# Nanobody design review: a stress-response A/B barrel protein

The binder covers a surface where helices meet β-strands on a stress-response A/B barrel domain-containing protein from flowering plants (Mesangiospermae). This surface mixes hydrophobic side chains with polar and charged ones.

Target sequence: MAVDWEADQTPDPIVLPPGSAVRVSFLKLKEGVGEDAKNEIYGVIKGIKESFGGIQQITSGENFSARAKGFSIASIAVFKSVKEMEEADSNEELVNLQKQKVKDYLDGVVVVDYVVPSLSSSSL

Starting nanobody (VHH): QVQLVESGGGLVQPGGSLRLSCAASGIFSNAGDKGWYRQAPGKQRELVARSDGDGNTEYADSVKGRFTISRDNDKSTVYLQMNSLKPEDTAVYYCNIEIWKVLEFGGDDSWGQGTQVTVSS

Predicted starting complex, target first:
């Protein structure tokens, strides 16, 4: 699957500090899902950022790639570290909100997690 | 990664009872479905009991009234109380937990390695 996307708003630059953890999510919407539902999905994503201080940045928007295969929404979340990502994943309020507000609009999700390498000592 | 460890299996006589436990190392959200499956020799894995995050439960017809699924979210554990055991309950029992994470917008299944239950006289 290839992804080309346009941020929902004028985006700030994405910053990936060493040791940060990144979650990229691609959402496939059910047929007939309208703009009101898309806006609700974006509102949930924004609400997660505002509710949890361990998230450094979230950028989301529409995937306009011809090869998107129905995965029309993309999200990039930067957590301060793996620890903060795991703390977010343990937050029942955040997790339940996605079930209540978003799950029923979706036909599929693809998720990629990435940890930005920390600097390490070189051996000679 | 979430790892699941089943325990509480063993050998028991017909009419006896066992309590299976499935402990998760890591994330154990209330949002996801949790359940028990079993596989007897030469058979396909089948649902035994499943609990959703809203308090609904589902049981195989063959175990209704004898088996009870429960959860302890504070201990990251799901249980299967098995009463009035019969020889046909003999199988390897597997825990299944649907793990929900933030910004994944769905659950992913995690499976235990299984615990043997043998019911014989």

All structures here, and all verdicts on whether a mutation helps, hurts or preserves binding, are computed rather than measured. Each candidate is built on and compared with the parent, the best design so far. Numbering runs sequentially along each chain, with no antibody scheme.

## 1. G53L/W100Y

The G53L/W100Y candidate is predicted to associate less readily than the parent. In the binder's CDR3 loop, W100 lies against helical target residues V95, Q98, K99 and K103, while G53 in CDR2 makes no lasting contact. Tyrosine may fit that helix less well, but the candidate has no reliable placement and neither mutation is isolated.

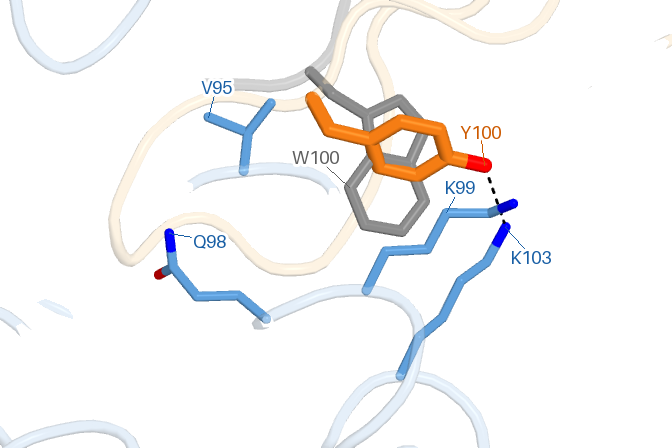
W100Y, with the old side chain gray, the new one orange, and target V95, Q98, K99 and K103 blue. In every panel, a dashed line is a polar contact in that particular model; the description keeps to bonds found in a majority of the models.

## 2. S29N/G53S/F105S

The predicted effect of S29N/G53S/F105S on binding is detrimental. The parent's F105, in CDR3, sits among target L27, I45, Q98, V102 and L106, whereas S29 in CDR1 only grazes target E92 and V95. Losing the ring from a largely hydrophobic pocket is a plausible cause, although the new contacts are uncertain.

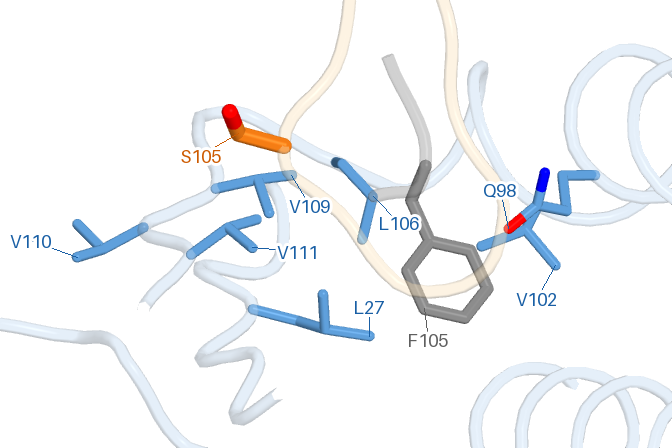
F105S laid onto the parent's pose, near target L27, Q98, V102 and L106.

## 3. L103W

L103W seems to hurt predicted binding badly. Binder L103, in CDR3, rests against target I45 and I48 and makes backbone hydrogen bonds to target S25 and Q98. No dependable bound arrangement emerges with tryptophan, suggesting that its bulk does not fit this space.

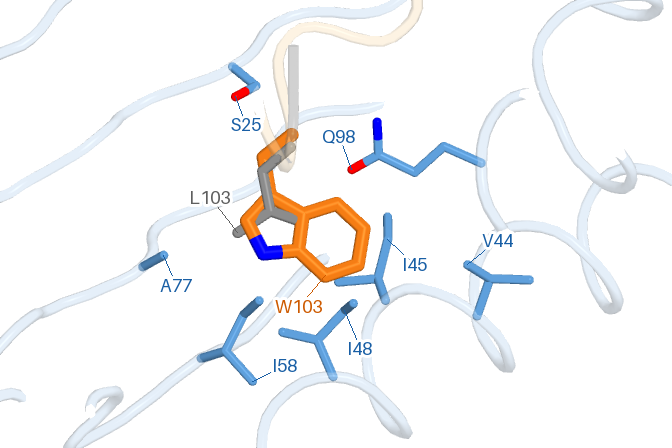
L103W with target S25, I45, I48, I58 and Q98.

## 4. L103I

The L103I candidate is expected to bind less readily than the parent, and it cannot be placed with confidence. Isoleucine retains leucine's size and hydrophobicity but branches nearer the backbone. Shape therefore appears to matter beside target I45 and I48.

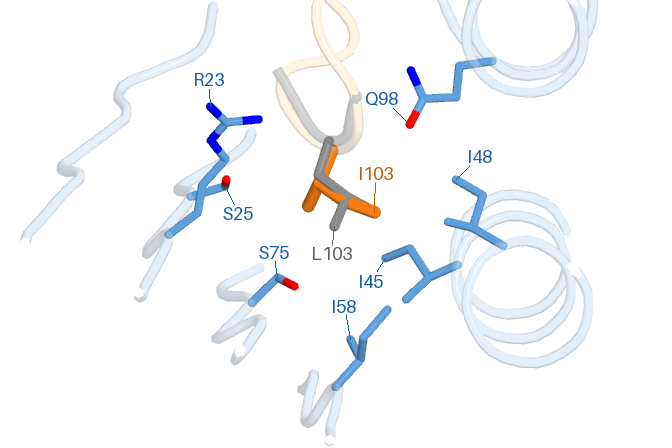
L103I with target S25, I45, I48 and Q98.

## 5. E104Q

The computed effect of E104Q is roughly neutral, and the parent stays. Binder E104, in CDR3, forms a salt bridge with target R23 and a backbone hydrogen bond to target Q98, and touches target V111. Glutamine keeps only the V111 contact. The glutamate also lies near target D113, so relief of that repulsion may offset the losses.

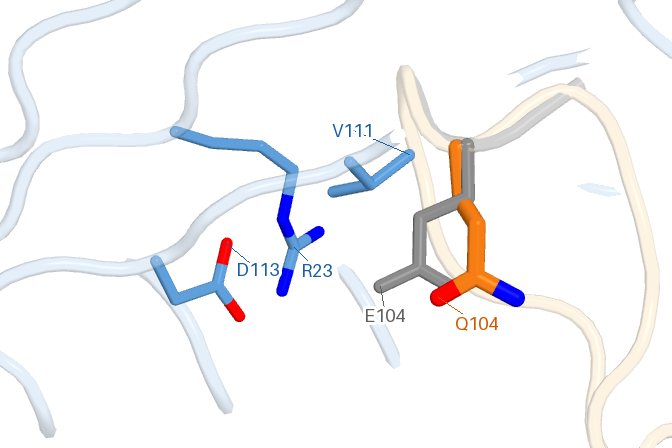
E104Q beside target R23, V111 and D113.

## 6. S29N/A31D/K101Y

S29N/A31D/K101Y appears to weaken modelled binding. In the parent, A31 in CDR1 makes a backbone hydrogen bond to target K99, while K101 in CDR3 makes one to target Q98 and leans on target D89. Adding an acid and removing a base could be unfavorable near D89, but without a trustworthy pose the cause stays open.

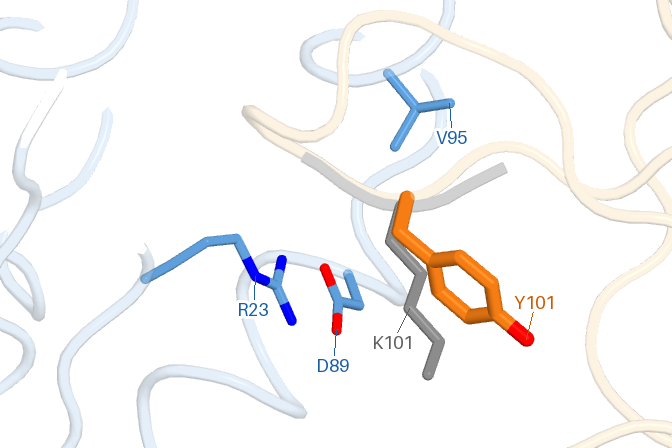
K101Y beside target R23, D89 and V95.

## 7. I27V/L103P/F105L

The I27V/L103P/F105L candidate is predicted to associate far less readily than the parent, and its position on the target is unresolved. Proline lacks an amide hydrogen and could disrupt the backbone bonding of binder L103 to target S25 and Q98. The other mutations shrink binder I27, which meets target D89, and the pocket-filling F105, so any of them may contribute.

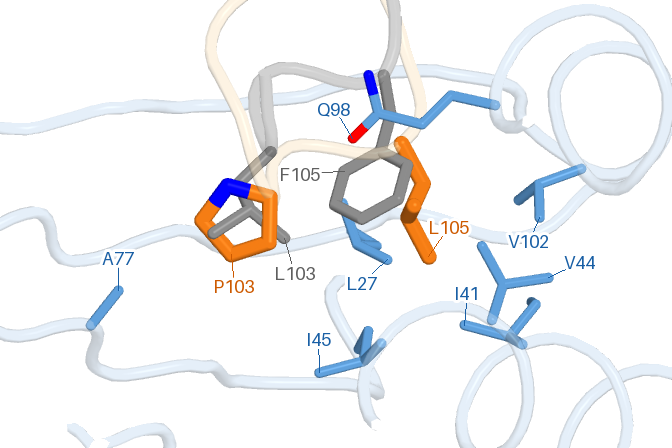
F105L and L103P with target L27, I45, A77, Q98 and V102.

## 8. K101H

K101H has a detrimental effect on predicted binding. The parent's lysine runs alongside target D89, and no credible pose is found with histidine. A shorter, mostly uncharged ring may suit this acidic neighbor less well than a flexible, positive chain.

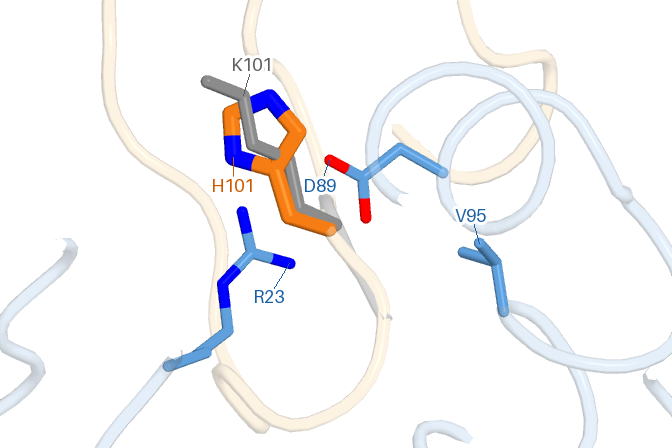
K101H beside target R23, D89 and V95.

## 9. G107D

G107D seems to hurt computed binding. Binder G107, in CDR3, has no persistent target contact and the candidate's placement is uncertain, so contacts do not explain the result. Glycine may permit a loop conformation that aspartate disfavors.

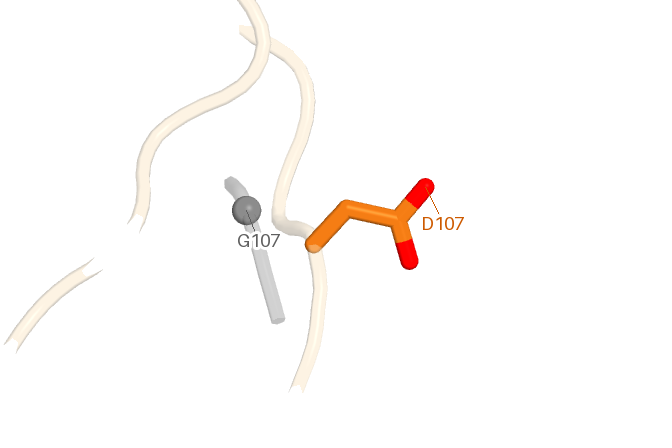
G107D, with no target residue close enough to be drawn.

## 10. F28L/V102A/E104D

The F28L/V102A/E104D candidate is predicted to associate more readily and becomes the parent. In CDR1, L28 settles against target E86, D89 and S90, where F28 had no stable contact. Binder A102 keeps the backbone hydrogen bonds to target R23 and D89, but its packing shrinks to target A88. Binder D104 retains target V111 while losing the R23 salt bridge, the Q98 hydrogen bond and the close approach to D113.

Elsewhere, binder K101 and L103 gain contact with target R23 and I58 respectively, while binder N30 and F105 lose packing against target E92 and L106. The new CDR1 contact may drive the gain, but no mutation is isolated.

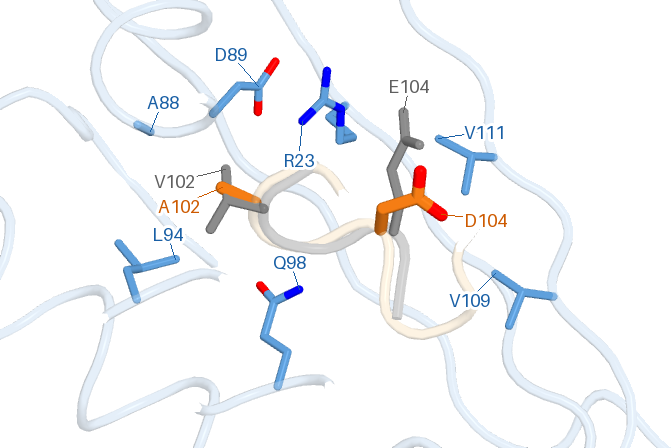
V102A and E104D with target R23, A88, D89, Q98 and V111.

## 11. S29N/D104E

The predicted effect of S29N/D104E is favorable, and both mutations carry forward. The parent's S29 hydrogen-bonds to target E92, whereas N29 rests against E92 and bonds to the backbone of target D89. The longer E104 recovers the salt bridge to target R23 and the backbone bond to target Q98, though it again approaches D113.

Binder A31 also gains target V95, while binder K101 loses its R23 packing and Q98 bond. Either mutation could be responsible. The earlier setbacks involving S29N may reflect its companion mutations or the different parent.

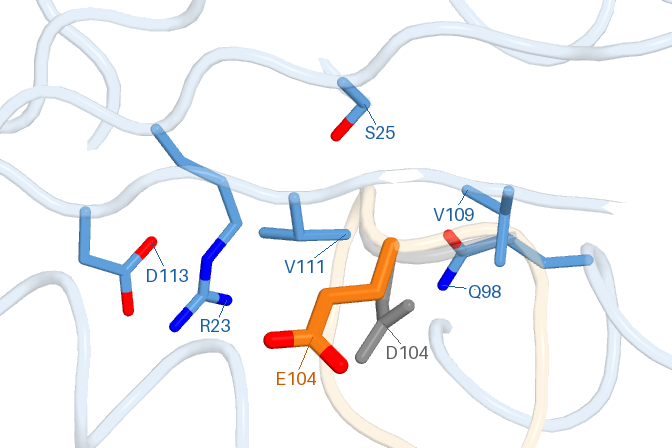
D104E with target R23, Q98, V111 and D113.

## 12. K101Q/A102Y/L103I

K101Q/A102Y/L103I appears to damage modelled binding severely, leaving no convincing pose. It removes the binder's positive charge near target D89, puts a large ring where A102 meets target A88, and reshapes the side chain facing target I48 and I58. L103I is already unfavorable alone in the starting design, and crowding by tyrosine may add to the cost.

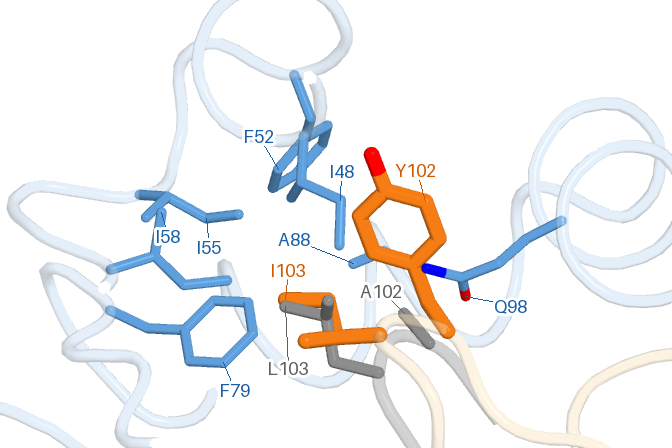
A102Y and L103I with target I48, I58, F79 and A88.

## 13. N30K/W100N/F105W

The N30K/W100N/F105W candidate is expected to bind far less readily than the parent. Binder N30 only brushes target E92, but W100 covers the helix around target V95 and K99, and F105 nestles among target S25, L27, I45, Q98 and V102. Asparagine may offer too little nonpolar surface and the new tryptophan too much bulk, though no reliable structure separates these possibilities.

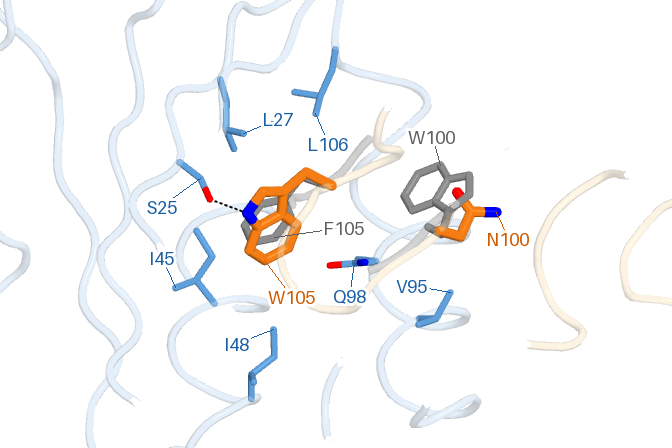
F105W and W100N with target S25, L27, I45, V95 and Q98.

## 14. N30L/A31F

The computed effect of N30L/A31F is strongly detrimental. In CDR1, L30 finds no lasting contact. F31 spreads over target S90, N91, E92 and V95, keeping alanine's backbone bond to target K99 but not the one to E92.

The neighbors lose out: binder L28 parts from target D89, N29 stops resting on target E92, and D33 loses its salt bridge to target K99. The ring may gain its own contacts by displacing the rest of the loop.

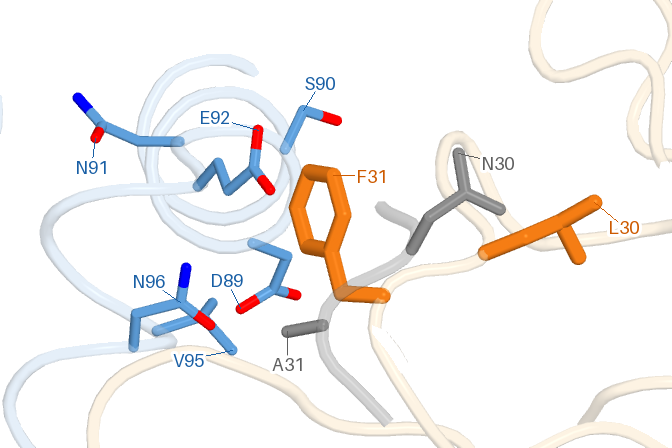
A31F and N30L with target D89, S90, N91, E92 and V95.

## 15. A102I/F105Y

A102I/F105Y seems about neutral for predicted binding and is not retained. Binder I102 preserves the backbone bonds and extends its packing to target I48, F79, D89, L94 and V95. Y105 gains target L106 but gives up target S25 and I45.

Binder K101 regains its backbone bond to target Q98 as E104 loses its own, and W100 lifts off target V95 and Q98. These gains and losses plausibly cancel.

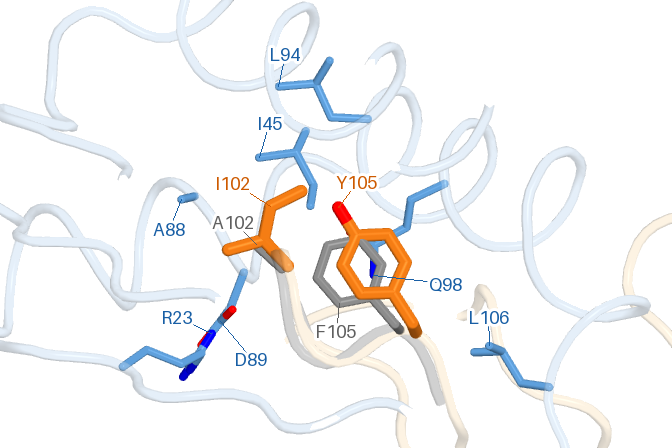
A102I and F105Y with target I45, A88, D89, L94, Q98 and L106.

## 16. A102K/L103F/F105V

The A102K/L103F/F105V candidate is predicted to associate much less readily than the parent. It introduces a charge beside target A88, enlarges the side chain facing target I48 and I58, and removes the ring near target L27 and I45. Each could spoil the hydrophobic fit, but the new contacts cannot be established.

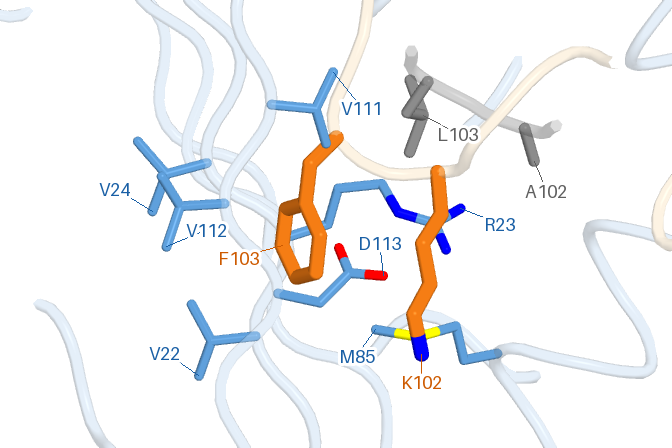
L103F and A102K laid onto the parent's pose, with target R23, M85, V111 and D113.

## 17. W100L

W100L has a favorable effect on predicted binding and joins the parent. Leucine keeps tryptophan's contacts with target V95, K99 and K103 but leaves Q98. Binder K101 regains its backbone bond to target Q98 while E104 loses its own, and binder A102 and L103 now reach target L94 and A77 respectively.

A compact aliphatic side chain may let CDR3 seat better. Smaller size alone seems an incomplete explanation, since tyrosine and asparagine both appear in weaker combinations.

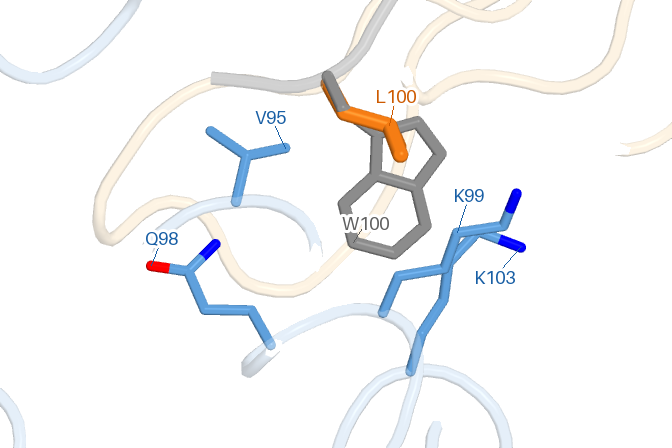
W100L beside target V95, Q98, K99 and K103.

## 18. K101R/A102V

K101R/A102V seems to hurt modelled binding, so the parent stands. Binder R101 keeps lysine's contacts and adds a salt bridge to target D113, while binder V102 adds packing against target I48, F79 and D89. However, binder E104 loses its packing and salt bridge with target R23, and L103 loses target A77. The added contacts may cost more in loop fit than they return.

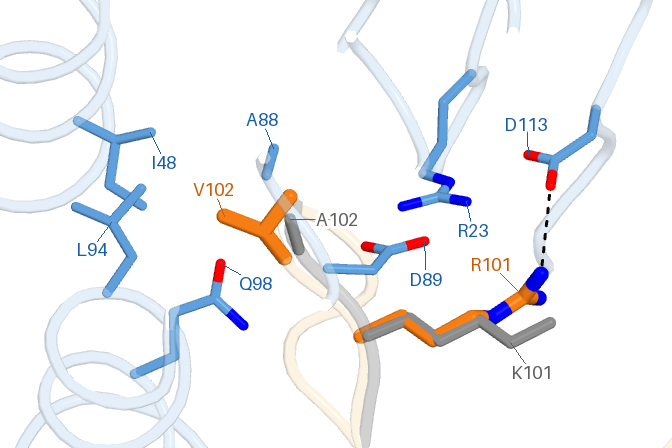
A102V and K101R with target R23, I48, D89, Q98 and D113.

## The resulting design

The best design is candidate 17, which carries F28L/S29N/W100L/V102A relative to the start. It is predicted to bind far better than the starting nanobody, with moderate confidence in the modelled interface.

Final sequence: QVQLVESGGGLVQPGGSLRLSCAASGILNNAGDKGWYRQAPGKQRELVARSDGDGNTEYADSVKGRFTISRDNDKSTVYLQMNSLKPEDTAVYYCNIEILKALEFGGDDSWGQGTQVTVSS

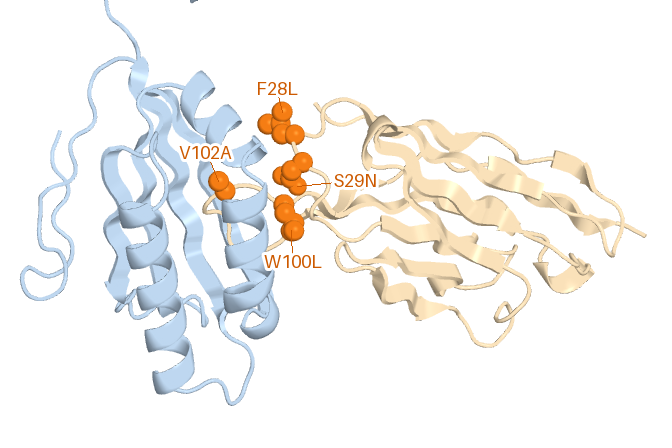
The final complex, with the target pale blue, the binder pale orange and side chains that differ from the start as orange spheres.

## What this target wants from a binder

The predictions favor a CDR3 that combines backbone hydrogen bonds to target R23, S25, D89 and Q98 with well-fitted hydrophobic side chains. Single mutations support leucine at binder 100 against the helix, lysine at 101 beside target D89, leucine at 103 among target I48, I58 and A77, and glycine at 107.

Evidence at other binder positions comes mostly from combinations. Alanine suffices at 102, and phenylalanine suits the pocket at 105, although isoleucine and tyrosine respectively are tolerated together. Glutamate at 104 pairs with target R23, but glutamine does about as well in the starting design.

In CDR1, the favored arrangement has L28 and N29 against the target surface around D89 and E92, with a small residue at 31. Binder D33 and E98 form salt bridges with target K99 and K103 respectively, though neither acid is tested by mutation.

The predictions argue against bulk or β-branching at binder 103, histidine at 101 and aspartate at 107. Less directly, they disfavor aromatic or charged residues at 31 and 102, and large size changes at 105. Extra contacts at one position bring no predicted benefit in several candidates where neighboring residues lose theirs, so each mutation is best judged by the fit of the whole loop.